Nanobody design against large ribosomal subunit protein eL30

Target, eL30 from a Candidatus Helarchaeota archaeon: MIDVDNAIKIALKTGTVQIGSKKSINLVKNDQGKLVIVANNCPKDILEELRANSKFSDIKIYQYKGSNWDLGFLCGKPFMISTLVVLDPGDSDILKLQEESSN

Starting nanobody, numbered sequentially along the chain: QVQLVESGGGLVQAGASLRLSCAASGSIDSDDIENMGWYRQAPGKQRELVAAIEDDFGNTNYADSVKGRFTISRDRAKNMVYLQMNSLKPEDTAVYYCNFAYYPDGEVEASWGQGTQVTVSS

Predicted starting complex, target first:
Amino acid sequence: MIDVDNAIKIALKTGTVQIGSKKSINLVKNDQGKLVIVANNCPKDILEELRANSKFSDIKIYQYKGSNWDLGFLCGKPFMISTLVVLDPGDSDILKLQEESSN
Amino acid sequence: QVQLVESGGGLVQAGASLRLSCAASGSIDSDDIENMGWYRQAPGKQRELVAAIEDDFGNTNYADSVKGRFTISRDRAKNMVYLQMNSLKPEDTAVYYCNFAYYPDGEVEASWGQGTQVTVSS
């Protein structure tokens, strides 16, 4: 069991993470990225788009415990974040969440 | 640069309605917009989310305190975002700020307006 909040912070600081649902959907469409993280209240349309485009890929989707407001705050942003994609985990152990994730 | 101008605030009685507008000026590509929203800050309080709208699907998010009373909408052609505020309460008194979250260089950033005062008297 990892500290998810800390893993996200470390990935943001030391890795490569694309924040935002528009960019996240595009990355998944192009089979880019290693892990998608979605807020607990991620809009259904966004989640369905992500699932449809990740169906035939190795990209897993992990549901964060907090709201898109909580995820935005965790990422140090003054706006809601419904979705982000981990491209490079950096020094984080965030990719361990792939074992708790689905397509 | 994107500059945001809020308008539509004022002093009203409890139960009244106001409509806030936010105009974006400058060059902005709609494909670079992640979401738009309204935030508010009362004296001595932290800035809080009021309403936001996501660009792709038009999904909205509202603070619990305003659900059913406030409606966010967007005119994509004019780069305008609106907040219709009905059944206003004294607790809604605050400076209201418009926010665009967008990707000017591939990284998401926020632009803020200068704010518009809404005062609701009992």
């Amino acid at each position: 069991m990892i500290d998810v909040d800390n893993a996200i912070k470390i990935a943001l600081k030391t890795g490569t993470v694309q924040i935002g649902s528009k960019k996240s959907i595009n990355l998944v469409k192009n089979d880019q990225g290693k892990l998608v993280i979605v807020a607990n209240n991620c809009p259904k349309d966004i989640l369905e788009e992500l699932r449809a485009n990740s169906k035939f890929s190795d990209i897993k989707i992990y549901q964060y415990k907090g709201s898109n407001w909580d995820l935005g705050f965790l990422c140090g942003k003054p706006f809601m974040i419904s979705t982000l994609v981990v491209l490079d985990p950096g020094d984080s152990d965030i990719l361990k969440l792939q074992e708790e994730s689905s397509n | 640069q994107v500059q945001l101008v809020e308008s539509g605030g004022g002093l009203v009685q409890a139960g009244a309605s106001l409509r806030l507008s936010c105009a974006a000026s400058g060059s902005i590509d709609s494909d670079d917009i992640e979401n738009m929203g309204w935030y508010r800050q009362a004296p001595g309080k932290q800035r809080e989310l009021v309403a936001a709208i996501e660009d792709d699907f038009g999904n909205t998010n509202y603070a619990d305190s305003v659900k059913g009373r406030f409606t966010i909408s967007r005119d994509r052609a004019k780069n305008m975002v609106y907040l219709q505020m009905n059944s206003l309460k004294p607790e809604d008194t605050a400076v209201y700020y418009c926010n665009f979250a967008y990707y000017p260089d591939g990284e998401v950033e926020a632009s803020w307006g200068q704010g518009t005062q809404v005062t609701v008297s009992s």

All structures and changes in binding described here come from computation, not experiment.

1. D55Q/A101V/Y103W comes out behind the starting design in the prediction. In CDR2, Gln55 gives up the salt bridge that Asp55 makes with target Lys22 and finds no lasting replacement. In CDR3, Val101 still meets target Phe79, and Trp103 keeps its hydrogen bond to the target's Ile19 backbone. The lost charge pair is a plausible cost, though the mutations are not separated.

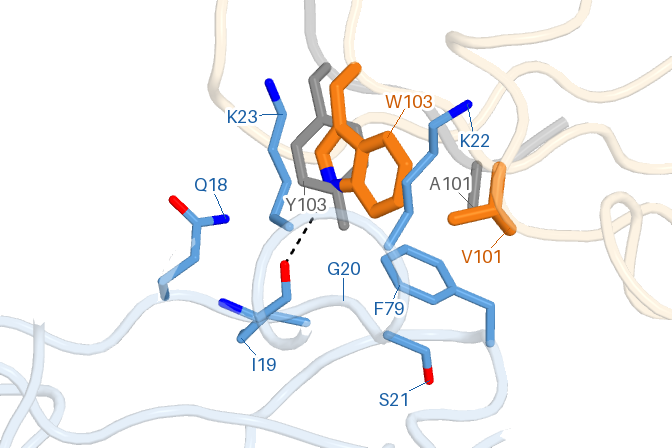
Y103W and A101V near target Ile19, Lys23 and Phe79, with old side chains in gray, new ones in orange and target residues in blue. Only one of the repeated predictions is pictured each time, with dashes for its possible hydrogen bonds; a bond that most other predictions lack is treated as absent in the text.

2. F57L/N59S/G106D leaves predicted binding about level and is not kept. In CDR2, Leu57 covers target Asp45 and Ile46 as Phe57 does, and Ser59 adds a hydrogen bond to Asp45. Asp106 in CDR3 pairs with target Lys23, but binder Asp56 loses its salt bridge to target Lys22, so gains and losses may cancel.

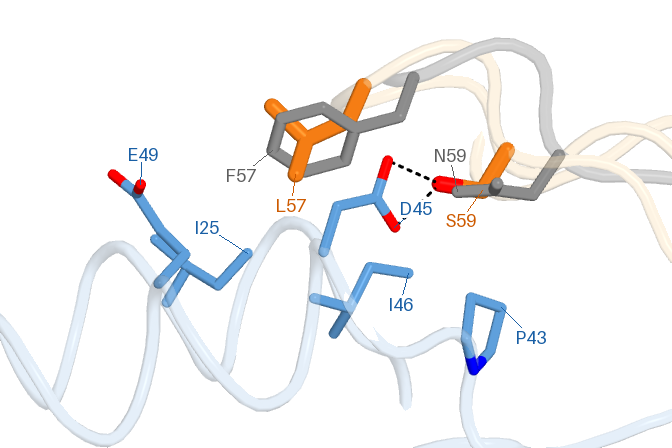
F57L and N59S beside target Pro43, Asp45 and Ile46.

3. E34Y/A52R/Y103S is a far poorer predicted binder, and the complex cannot be modelled reliably. Glu34 in CDR1 normally hydrogen-bonds to the backbone of target Ser21 and Lys22, which a bulky tyrosine may be unable to do. The mutant also puts a charge where Ala52 meets target Met80 and removes the Tyr103 ring from target Lys23.

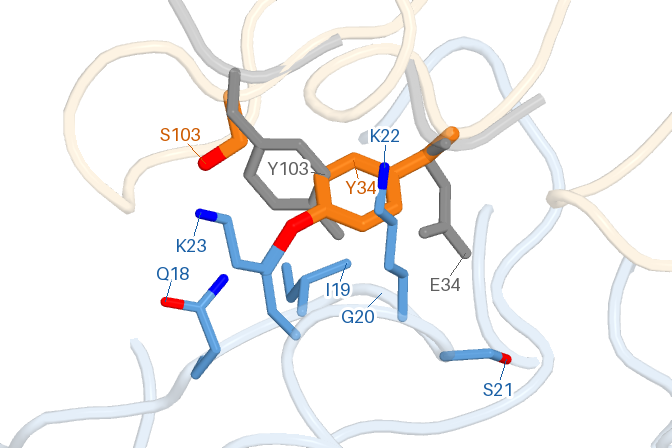
E34Y and Y103S near target Gly20, Ser21, Lys22 and Lys23.

4. E34W/D56T is predicted to diminish binding sharply, again with no trustworthy placement on the target. It removes two carboxylates around target Lys22: Glu34 at the backbone and Asp56 at the side chain. Backbone amides near the start of a helix often suit an acidic partner, a role tryptophan would fill poorly.

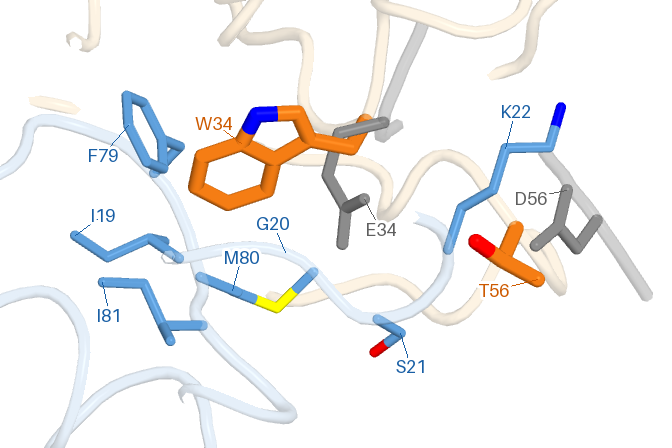
E34W and D56T with target Gly20, Ser21 and Lys22.

5. S30K/E54R/D56E falls far behind in the prediction, and its binding arrangement is uncertain. Ser30 in CDR1 only grazes target Lys22, while Glu54 in CDR2 rests against target Ile46. Glu56 preserves the negative charge, so a likelier problem is the two new positive side chains facing a lysine-rich surface.

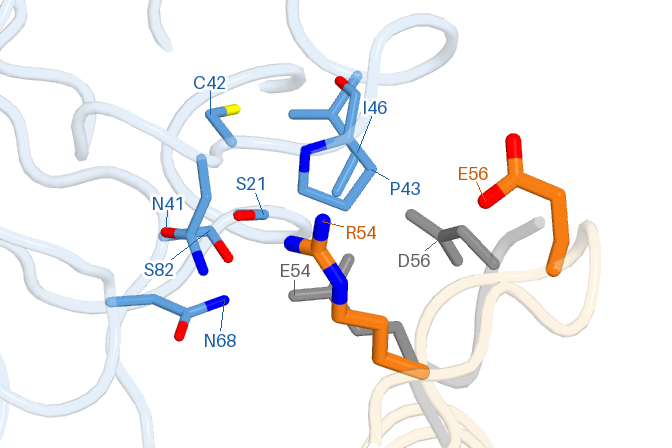
E54R and D56E, laid onto the earlier design's pose, near target Ser21, Pro43 and Ile46.

6. D56Y is a much better predicted binder and becomes the best design so far. Asp56 touches only target Lys22, through a salt bridge. Tyr56 stays against that lysine, reaches target Ile25 and Ile46, and hydrogen-bonds to target Glu49. Covering this nonpolar patch between two helices appears to be worth more than an exposed charge pair.

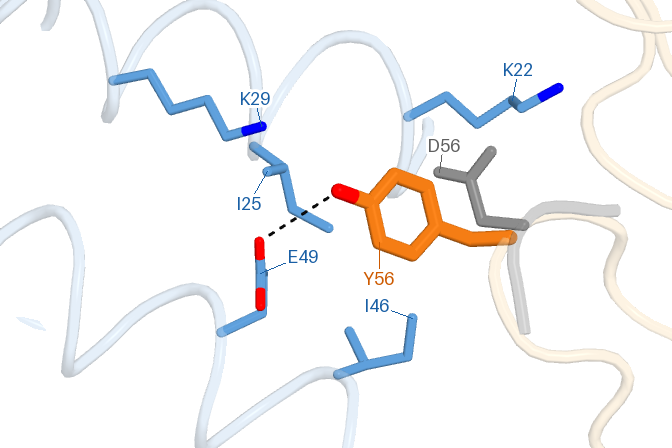
D56Y among target Lys22, Ile25, Ile46 and Glu49.

7. N61Q/N99Q is predicted to boost binding, and both mutations are carried forward. Position 61 in CDR2 trades contact with target Met80 for a hydrogen bond to target Asn68. Asn99 in CDR3 only brushes target Phe79, whereas Gln99 bonds to the target's Pro78 backbone. An extra methylene seems to bring each amide within reach of a partner, though either could account for the gain.

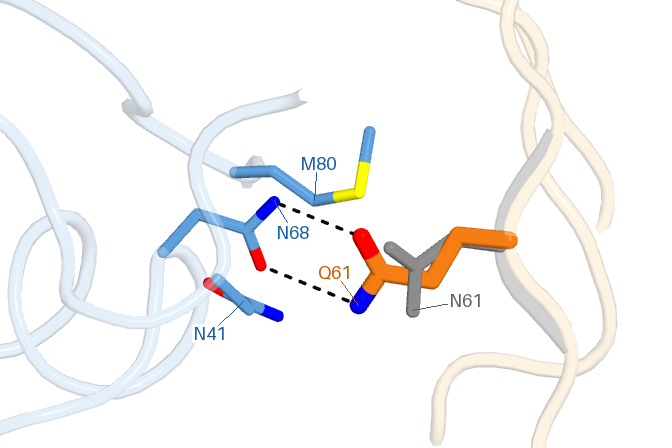
N61Q near target Asn41, Asn68 and Met80.

8. N35I/Q99N makes little difference to predicted binding and is set aside. Ile35 in CDR1 cannot form the hydrogen bond from Asn35 to the target's Met80 backbone, and leans on target Phe79 instead. Asn99 loses the bond to target Pro78. The new nonpolar contact, along with a regained bond from binder Tyr103 to the target's Ile19 backbone, may compensate.

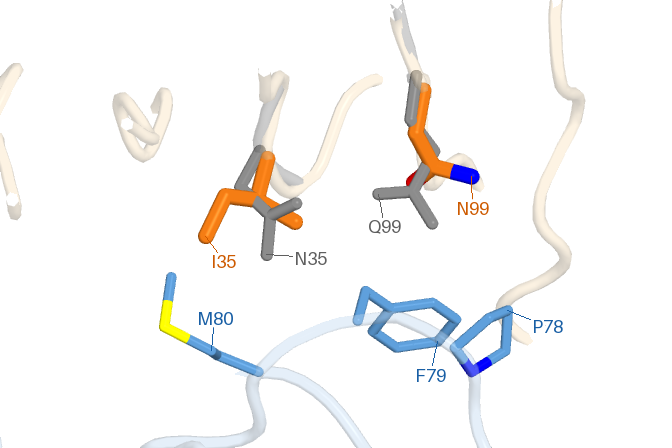
N35I and Q99N beside target Pro78, Phe79 and Met80.

9. With A52R/Y56N/F57Y, the mutant comes out far behind in the prediction. Asn56 only skims the target, giving up the close fit of Tyr56 against Lys22 and Ile25 and its bond to Glu49. Tyr57 retains target Asp45 and Ile46 but loses Glu49, and Arg52 still touches target Met80. Losing Tyr56 is the likeliest cause, given its effect in mutant 6, although the arginine may contribute.

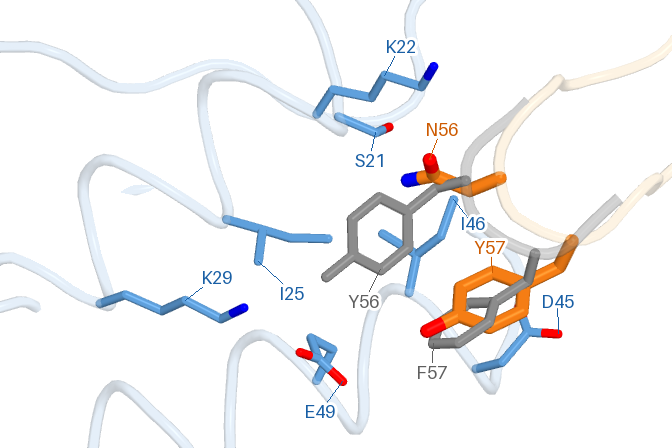
F57Y and Y56N facing target Lys22, Ile25, Asp45, Ile46 and Glu49.

10. Y103S is roughly neutral in the prediction, and Tyr103 stays. The ring's contact with target Lys23 gives way to a backbone hydrogen bond to the same residue, while binder Glu34 gains a bond to the Lys23 backbone. The ring therefore looks dispensable, which points to the other two mutations as the trouble in mutant 3.

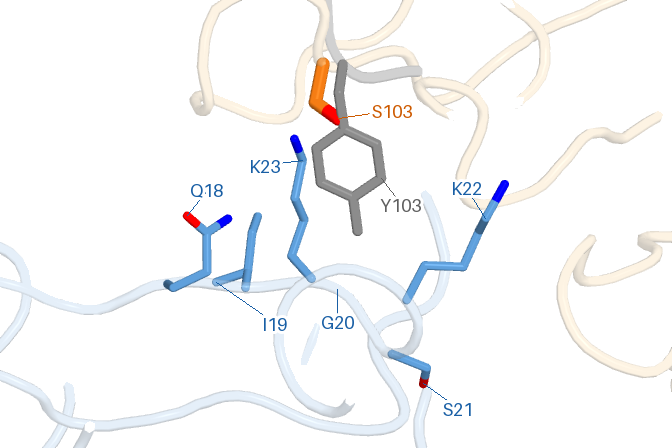
Y103S near target Ile19, Lys22 and Lys23.

11. E34M/D55I is a much poorer predicted binder than the best design so far. Met34 turns to target Phe79, abandoning the backbone bonds to target Ser21 and Lys22, and Ile55 loses the Lys22 salt bridge. Binder Ile33 also loses its backbone bond to that lysine. Nonpolar side chains seem unable to sustain this polar network.

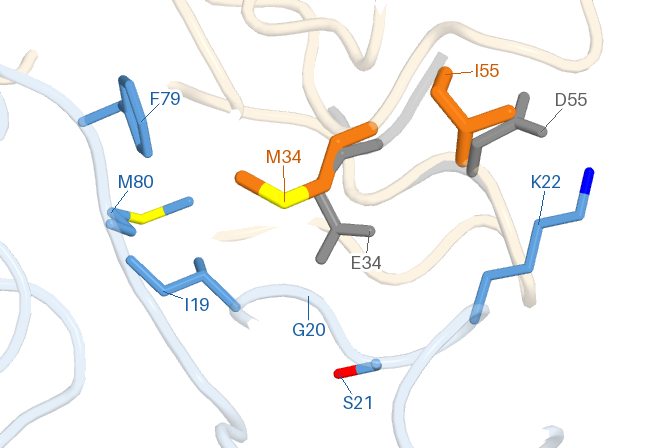
E34M and D55I with target Ser21, Lys22 and Phe79.

12. For S30N/E54R/Y103R, the prediction is a large drop in binding, with no dependable model of the complex. Arg54 might be expected to help, since Glu54 lies near the like-charged target Asp45, yet this mutant shares both Arg54 and its outcome with mutant 5. Arg103 also puts a positive charge where the tyrosine meets target Lys23, while position 30 has little contact to lose.

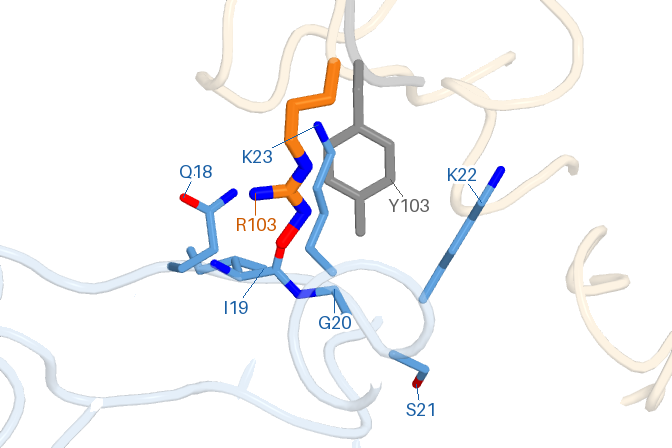
Y103R near target Ile19, Lys22 and Lys23.

13. E54R/F57L/G106D is predicted to diminish binding greatly. Arg54 shifts from target Ile46 to Pro43, and Leu57 keeps only target Asp45. Asp106 pairs with target Lys23, but binder Ile33 and Asp55 lose their bonds to target Lys22. Because F57L and G106D are tolerated in mutant 2, albeit in a different background, Arg54 is the main suspect and may displace the loop.

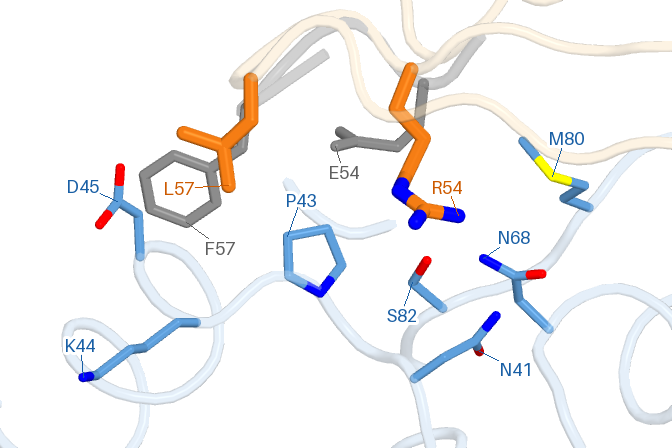
F57L and E54R near target Pro43, Asp45 and Ser82, with the old binder laid onto the new pose.

14. F57V comes out behind in the prediction. Phe57 spans target Asp45, Ile46 and Glu49, whereas Val57 keeps Ile46 and picks up Pro43. Binder Asn59 and Gln99 also lose their hydrogen bonds to target Asp45 and Pro78, respectively. Valine is probably too short to cover this stretch of helix.

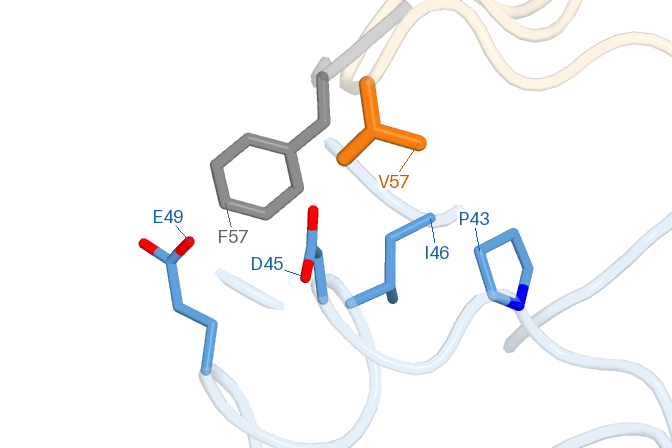
F57V against target Pro43, Asp45, Ile46 and Glu49.

15. A52V leaves predicted binding essentially unchanged, so Ala52 remains. Both side chains rest against target Met80. The site appears to have room for a slightly larger nonpolar group without rewarding it.

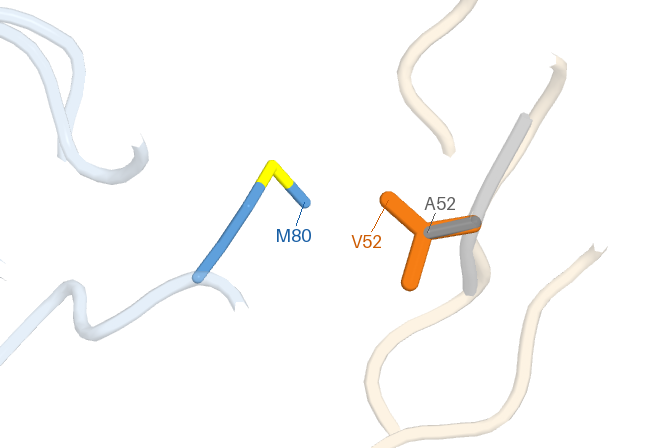
A52V next to target Met80.

16. N59D/Q61N/P104V comes out ahead in the prediction and is adopted. Asp59 stays on target Pro43 but swaps a hydrogen bond to target Asp45 for a like-charge approach. Asn61 loses the bond to target Asn68, and position 104 in CDR3 has no persistent contact before or after. These contacts do not explain the gain. It may be indirect, as binder Glu54 now meets target Pro43 and bonds to Ser82, while binder Gln99 settles against target Phe79.

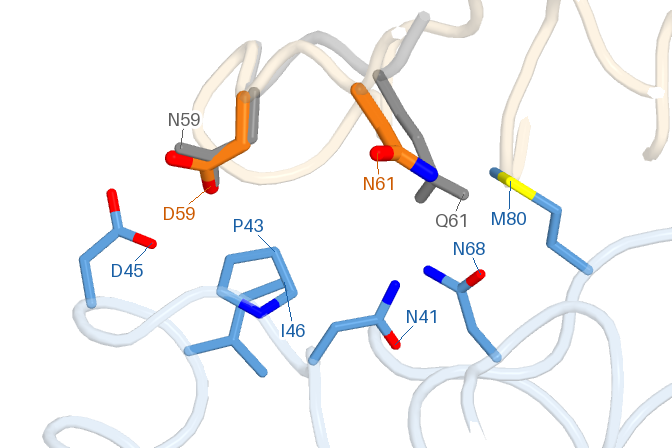
N59D and Q61N near target Pro43, Asp45, Asn68 and Met80.

Mutant 16 is the best design overall, a far better predicted binder than the start, with a confidently modelled interface. It carries D56Y/N59D/N99Q/P104V, position 61 having returned to asparagine.

Final nanobody: QVQLVESGGGLVQAGASLRLSCAASGSIDSDDIENMGWYRQAPGKQRELVAAIEDYFGDTNYADSVKGRFTISRDRAKNMVYLQMNSLKPEDTAVYYCQFAYYVDGEVEASWGQGTQVTVSS

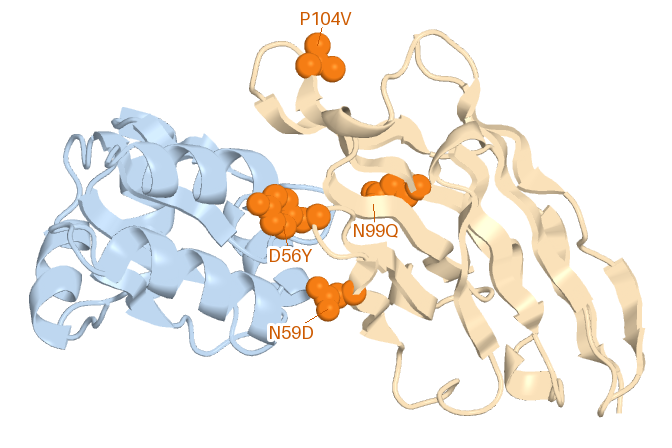
The final complex, with the target in pale blue, the binder in pale orange and side chains that differ from the start as orange spheres.

Against this target, the predictions favor polar partners around Ser21 and Lys22, with binder Glu34 bonding to the backbone and Asp55 pairing with the lysine. Every mutant that replaces either is a poorer predicted binder, though neither is changed alone. Next to them, large side chains are favored over the target's two helices: Tyr56 against Lys22 and Ile25, the clearest single gain, and Phe57 across Asp45, Ile46 and Glu49.

Around target Pro78, Phe79 and Met80, the favored design combines small nonpolar residues at binder positions 52, 101, 108 and 110 with amides at 35 and 99 that bond to the backbone, although those bonds appear replaceable. Position 103 tolerates serine as well as tyrosine, and Asp59 and Val104 are supported only as part of a group. The predictions argue against shrinking positions 56 or 57 to asparagine or valine, respectively, and against bulky or nonpolar replacements for Glu34. They also discourage arginine at 52 or 54, which appears only in mutants that fall far behind.